The target was the rRNA small subunit methyltransferase F RNA-binding PUA-like domain-containing protein from a Candidatus Woesearchaeota archaeon.

Target sequence: MLTIMRNKEIKKILSEIKDQFDCGIKGEHLFLISKNDKVYIANPELQEINTENLKINNTGSYFGKIERAGFRLSIEGSEILDNPKKNILELTDEEFQAYMAGENLMLDEKQENAYKIIKYKKHFIGCGRVSNNVLLNYIPKARRAKENN

Starting minibinder sequence: MRPDRDILLAFPRPRDPEDEAALEALLDRVADRLEERYPDIQAAYIISDKVPEQQAAFFGRPFTPEEKAELRRAVEELLRELR

Here is the predicted structure of the unmutated complex.
């Protein structure tokens, strides 16, 4: 069951995104939260102002999850970042294939422990966490590349 | 444990950024006061160009017409008190 997020909670998440990536997000959104701390965004249908009921679009998008280490963006969440300026980790072709298959990546260059926006060419593909120079992979099983050839 | 009912206060975006910031601060206080008075609801707000007029929306477990009327009165009272 999703409930509307309190504005103080929304501000905390947006502040964390600003601290991590030095950016905001594109567009206006209604923020919803599950009891498992998963955050979703929706466009409310405000055209029904005279009905006293605001309807939330059933096709709301998973935005990210509140975790002890910080807010972890989904793939869709990373795509709506407004010009992120730091903590962007670009993947090589080989790293991208392994990452999209669900593998954690051993990083050659030293990276601070932090959430990173994962970028391949011009595409943002979600958020991973670097811990001791390992990029932990959070790509959902359903979104992983299939290598059935 | 989160309440299973929500009130969402929707406001048109003011033209002046200073007025928008003042409205946001006011609505933060109104939301806090609503939750103190009505601990079985969750209160939030939006300020948006898509909102043509100030309004309230109700979500989750149904509110009776009497509950909606009481909450609308409480919102108006708080807007006057905390402005």
């Amino acid at each position: 069951m999703l409930t509307i997020m309190r504005n103080k909670e929304i501000k905390k998440i947006l502040s964390e995104i600003k601290d991590q990536f030095d950016c905001g997000i594109k567009g206006e959104h209604l923020f919803l939260i599950s009891k498992n701390d998963k955050v979703y965004i929706a466009n409310p249908e405000l055209q029904e102002i005279n009905t006293e009921n605001l309807k939330i679009n059933n096709t709301g998008s998973y935005f990210g999850k509140i975790e002890r280490a910080g807010f972890r963006l989904s793939i869709e969440g990373s795509e709506i970042l407004d010009n992120p300026k730091k903590n962007i980790l670009e993947l090589t072709d080989e790293e991208f294939q392994a990452y999209m298959a669900g593998e954690n990546l051993m990083l050659d260059e030293k990276q601070e422990n932090a959430y990173k926006i994962i970028k391949y060419k011009k595409h943002f593909i979600g958020c991973g966490r670097v811990s001791n120079n390992v990029l932990l992979n959070y790509i959902p099983k359903a979104r992983r590349a299939k290598e059935n050839n | 444990m989160r309440p299973d009912r929500d009130i969402l206060l929707a406001f048109p975006r003011p033209r002046d950024p200073e007025d928008e910031a003042a409205l946001e601060a006011l609505l933060d206080r109104v939301a806090d006061r609503l939750e103190e008075r009505y601990p079985d609801i969750q209160a939030a707000y939006i300020i948006s160009d898509k909102v043509p007029e100030q309004q309230a929306a109700f979500f989750g477990r149904p509110f009776t017409p009497e509950e909606k009327a009481e909450l609308r009165r409480a919102v108006e009272e708080l807007l006057r008190e905390l402005r």

All structures and effects described here were computational predictions, and none was confirmed by experiment.

The first mutant combined K50M and F59Y and was a far poorer predicted binder than the starting design, which served as the baseline. In that design, binder Phe59 on the third strand lay against target Ile4, Leu54 and Ile56, while the binder's loop residue Lys50 only grazed target Asn43 and Leu46. The mutant could not be placed reliably on the target. A hydroxyl may have been unwelcome among those aliphatic side chains, but the two changes were not separated.

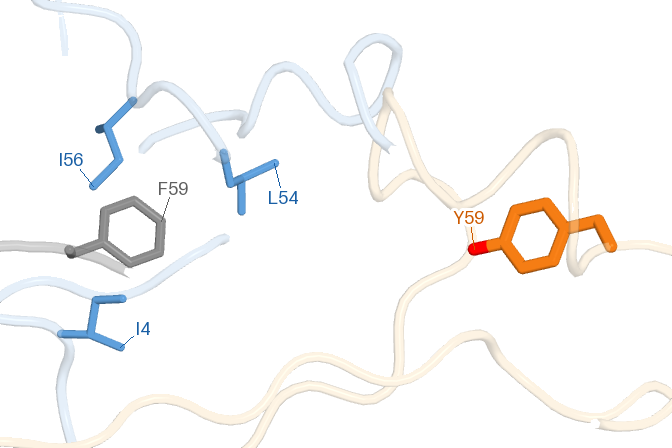
F59Y overlaid on the earlier pose, with the old side chain in gray, the new one in orange and target Ile4, Leu54 and Ile56 in blue. These views use one predicted model apiece and draw its polar contacts as dashes; a bond that most other predictions lack is treated as absent in the text.

A43Q, on the binder's second strand, was strongly disfavored by the calculation. The alanine had made only marginal contact with target Arg6, and glutamine left the arrangement of the complex uncertain. There may have been too little room for the longer side chain.

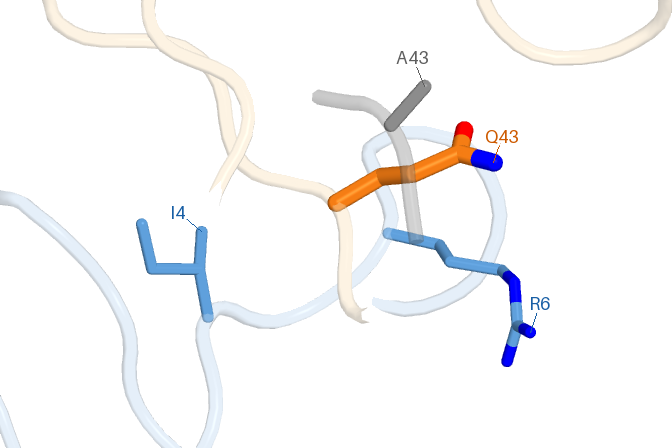
A43Q overlaid on the earlier pose, beside target Ile4 and Arg6.

The predicted effect of R2Q with A56I was negative. Binder Arg2, in a loop, had formed a salt bridge with target Glu9 and rested on target Ile33, despite the like charge of target Arg6 nearby. Binder Ala56, on the third strand, had just reached target Glu52. Neither new residue held a consistent contact, and binder Asp6 lost its packing against target Ile4. Removal of the arginine's interactions was a plausible cause, although A56I may have contributed.

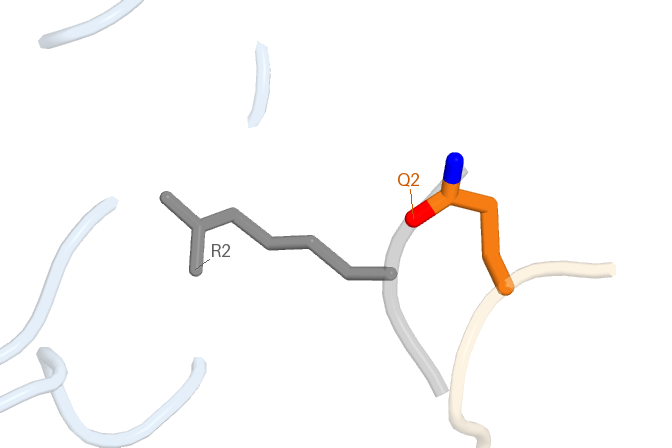
R2Q with the old binder overlaid on the new pose and no target residue near enough to draw.

R2M alone was expected to hurt greatly. No dependable complex emerged once the pairing with target Glu9 was no longer possible. Methionine could in principle still have packed against target Ile33, so the result suggested that this position needed the charged end of arginine as well as its length.

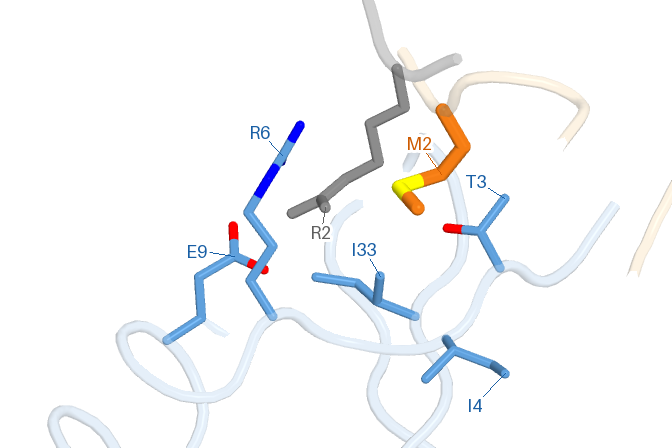
R2M overlaid on the earlier pose, among target Thr3, Ile4, Arg6, Glu9 and Ile33.

A44L, on the second strand, gave a much poorer predicted binder. Binder Ala44 had sat at the edge of contact with target Ile4, Met5 and Asn7, and with leucine there the binder had no well-defined position. As at the neighboring alanine, added bulk probably obstructed the strand's approach to the start of the target chain.

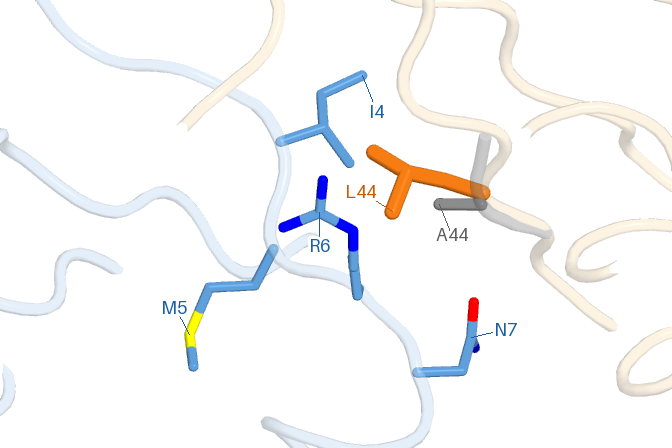
A44L overlaid on the earlier pose, next to target Ile4, Met5, Arg6 and Asn7.

Y45T together with R72H had a large negative predicted effect. Binder Tyr45, on the second strand, had made a backbone hydrogen bond to target Asn7, packed against that residue and hydrogen-bonded to target Lys11. Binder Arg72, on the second helix, had only brushed target Glu52. Threonine lacks the reach of tyrosine, which could explain why no reliable complex was found, but the pair did not isolate that change.

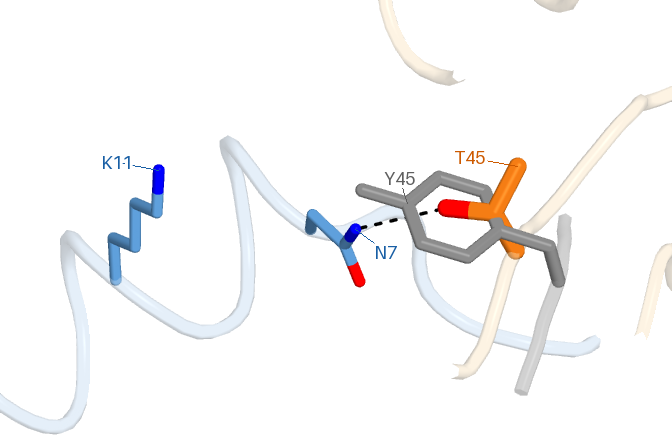
Y45T with target Asn7 and Lys11.

Y45F was disfavored by the calculation. Phenylalanine preserved both interactions with target Asn7 but, lacking the hydroxyl, lost the hydrogen bond to target Lys11. Binder Glu24 also ceased to pack against that lysine, while binder Asp6 gained a contact with target Thr3. The ring thus appeared sufficient to keep the binder in place, with the hydroxyl making a contribution of its own.

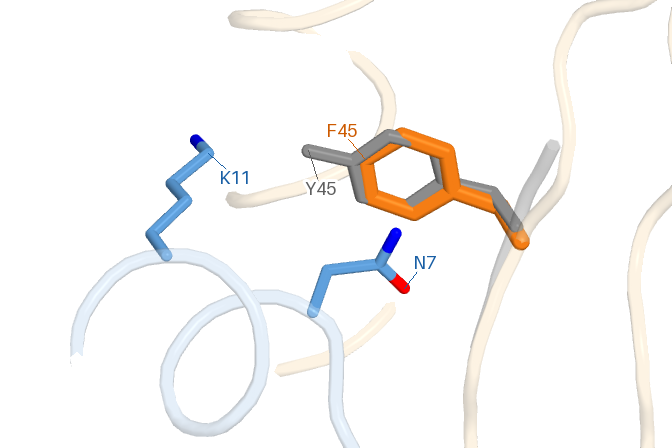
Y45F beside target Asn7 and Lys11.

A mutant carrying A44R, Y45F and V51I was a far poorer predicted binder than the baseline. It altered the small residue facing target Ile4, Met5 and Asn7, the hydroxyl bonded to target Lys11, and a loop valine that had rested on target Leu46. Its placement was uncertain. Because Y45F alone had been less damaging, the other changes probably added to the loss, and crowding by binder Arg44 would agree with the result for A44L.

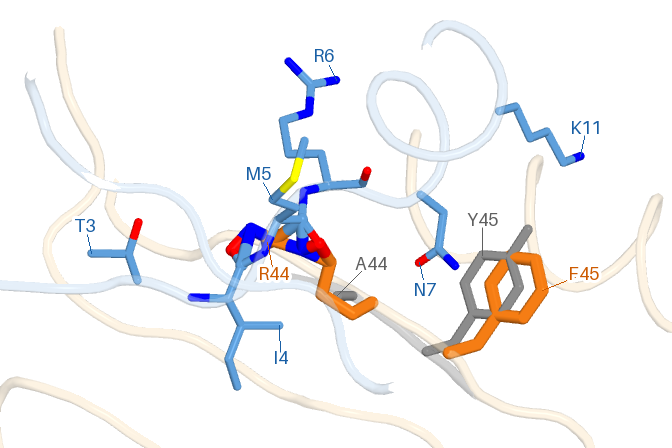
A44R and Y45F with target Thr3 through Asn7 and Lys11.

D32Y, on the first helix, was expected to hurt. Binder Asp32 had formed a salt bridge with target Lys8, whereas tyrosine found no lasting partner. The change apparently gave up a charge pair without gaining any packing from the ring.

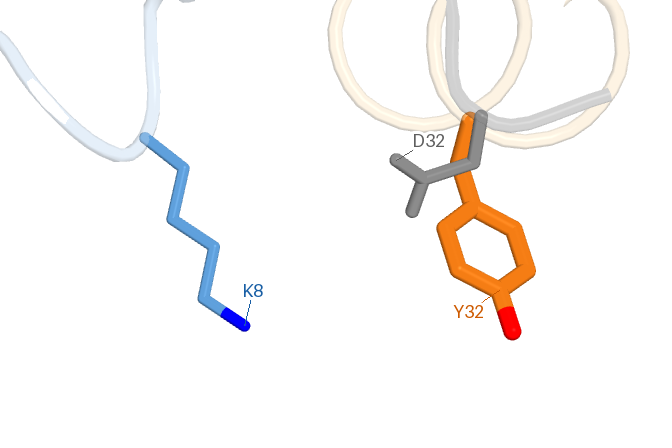
D32Y near target Lys8.

For R13K with K68F, the predicted effect was strongly negative. Both original binder residues had formed salt bridges, Arg13 from a loop to target Glu28 and Lys68 from the second helix to target Glu52. The mutant yielded no trustworthy complex. Lysine kept the charge of arginine with shorter reach, and phenylalanine removed a charge altogether, so either change could have been responsible.

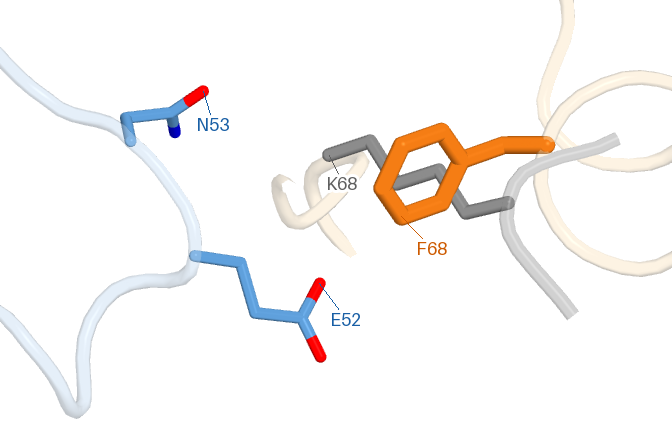
K68F overlaid on the earlier pose, by target Glu52 and Asn53.

D49T, in the loop after the second strand, gave a better predicted binder and became the new baseline. Binder Asp49 had placed a negative charge close to target Glu28. Threonine instead packed against this glutamate and hydrogen-bonded to it through both backbone and side chain, and binder Lys50 gained packing against target Pro44. The gain most likely came from replacing a repulsion with a small, neutral hydrogen-bond donor.

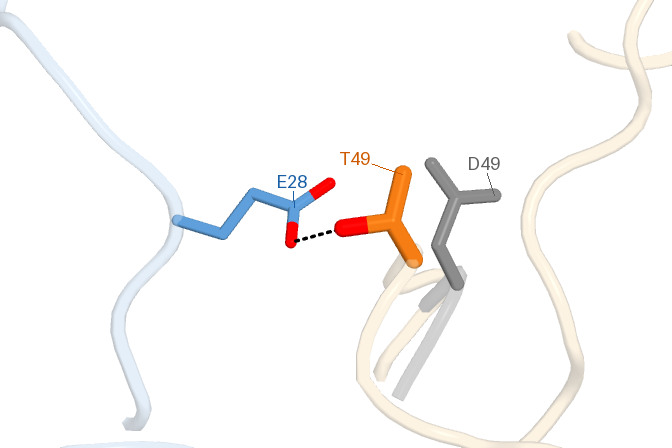
D49T beside target Glu28.

Q42S and A57K, added to the D49T baseline, were favored by the calculation, and both were carried forward. On the second strand, binder Gln42 had hydrogen-bonded to the backbone of target Ile4 and had both bonded to and packed against target Arg6. Serine kept only the hydrogen bond to the arginine. On the third strand, binder Ala57 had touched target Ile49, whereas lysine lay against target Leu46. Binder Leu8 and Phe59 gained packing on target Leu46 and Ile49, respectively, and binder Glu24 lost its packing on target Lys11. Better coverage of the target's hydrophobic loop residues may have outweighed the losses, but neither change could be credited alone.

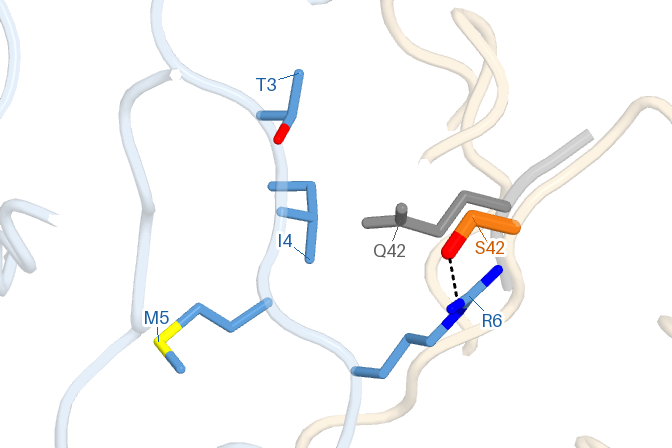
Q42S with target Thr3, Ile4, Met5 and Arg6.

The next mutant added D6T, V51A and F59S, and the predicted effect was positive, so all three joined the baseline. Binder Thr6, on the first strand, kept the aspartate's contact with target Ile4. Binder Ala51 settled against target Leu46, which the valine had only skimmed in the preceding baseline. Binder Phe59 had covered target Ile4, Ile49, Thr51 and Leu54, of which serine retained only Leu54. Elsewhere, binder Leu8 moved from target Leu46 to Leu54, binder Pro52 met target Ile49, and binder Glu24 again packed on target Lys11. Binder Ser42 lost its hydrogen bond to target Arg6, and binder Ile46 its contact with target Leu30. Smaller side chains may have let the surfaces fit differently, but these mixed exchanges did not clearly explain the gain.

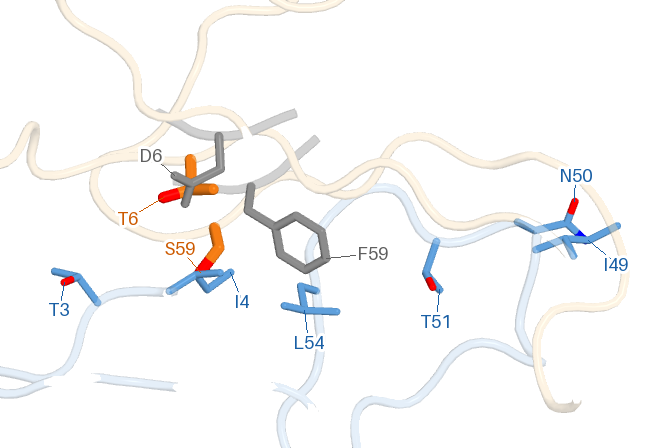
F59S and D6T with target Thr3, Ile4, Ile49, Asn50, Thr51 and Leu54.

Against this baseline, Y45L was expected to hurt severely. Leucine kept the backbone hydrogen bond to target Asn7 but lost the packing on that residue and the bond to target Lys11. The binder shifted, so that its Ala31, Lys50 and Lys57 met target Asn7, Glu45 and Leu46, respectively, while its Leu8, Glu24 and Ala51 lost packing on target Leu54, Lys11 and Leu46. Hydrophobic character alone seemed unable to replace the flat ring and its hydroxyl.

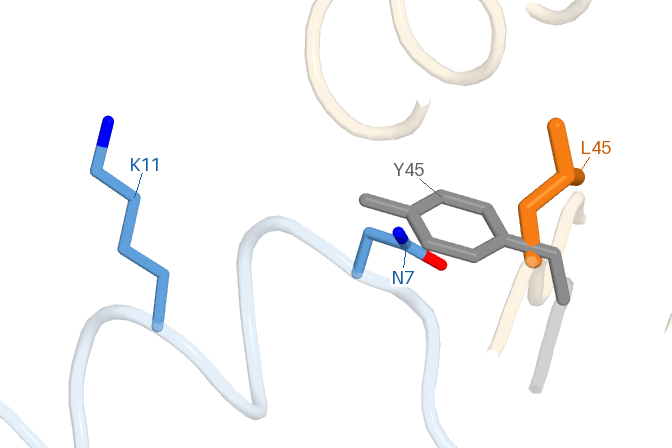
Y45L with target Asn7 and Lys11.

E35R combined with Y45N was heavily disfavored by the calculation. Binder Glu35, on the first helix, had packed against target Arg6 and formed a salt bridge with it, so arginine there would face a like charge. Asparagine, meanwhile, lacked the ring and reach with which binder Tyr45 had engaged target Asn7 and Lys11. The complex could not be modelled with confidence, and the share of each change remained unknown.

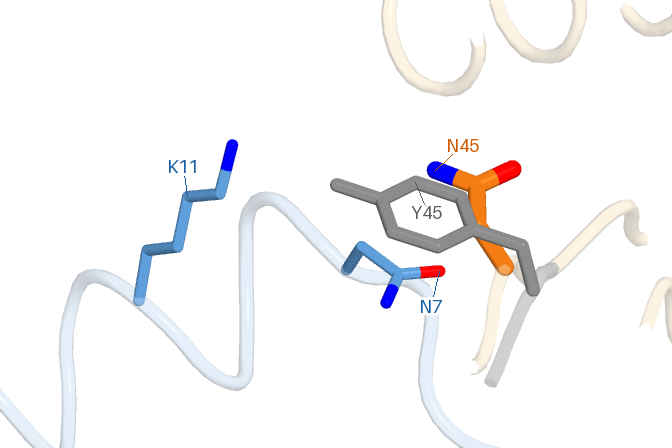
Y45N overlaid on the earlier pose, near target Asn7 and Lys11.

E35Q left predicted binding essentially unchanged, and the baseline was retained. Glutamine lost the salt bridge with target Arg6 but still packed against it, suggesting that the negative charge at this position contributed little.

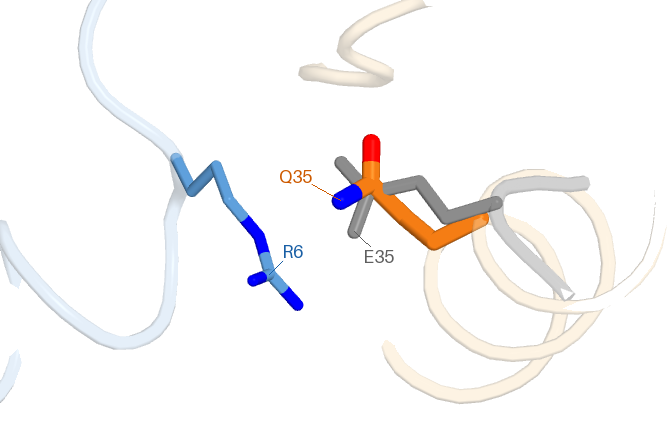
E35Q beside target Arg6.

The best design overall carried D6T, Q42S, D49T, V51A, A57K and F59S. It was a far better predicted binder than the starting design, and its interface was modelled with confidence.

Final sequence: MRPDRTILLAFPRPRDPEDEAALEALLDRVADRLEERYPDISAAYIISTKAPEQQAKFSGRPFTPEEKAELRRAVEELLRELR

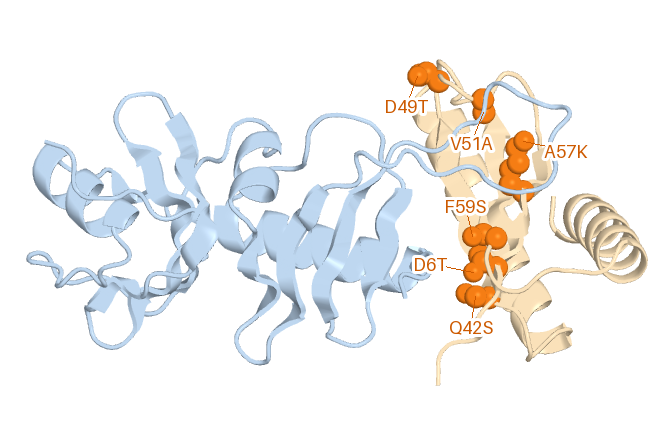
The whole final complex, with the target in pale blue, the binder in pale orange and the side chains that differ from the start as orange spheres.

Taken together, the predictions favored tyrosine at binder position 45, with its ring against target Asn7 and its hydroxyl toward target Lys11. Every mutant that replaced it fared worse. They also favored a neutral hydrogen-bond donor, threonine, at binder position 49, where it joined binder Ser48 and Arg13 around target Glu28. Single changes supported a positive charge at binder position 2 for target Glu9 and a negative one at position 32 for target Lys8, whereas position 35 accepted neutral glutamine. The final model also paired binder Glu24 and Asp28 with target Lys11, and binder Lys68 and Arg72 with target Glu52, although these pairs were not tested individually.

The target's hydrophobic Leu46, Ile49 and Leu54 were covered by binder residues including Leu8, Ala51, Pro52, Lys57 and Ser59, alongside backbone hydrogen bonds from binder Phe58 to target Glu52 and Leu54. Small side chains at binder positions 42, 51 and 59, threonine at 6 and lysine at 57 were favored only as parts of combined changes. The predictions argued against enlarging binder Ala43 or Ala44, placing an acid at position 49, removing the charges at positions 2 and 32, or giving up either the ring or the hydroxyl of binder Tyr45.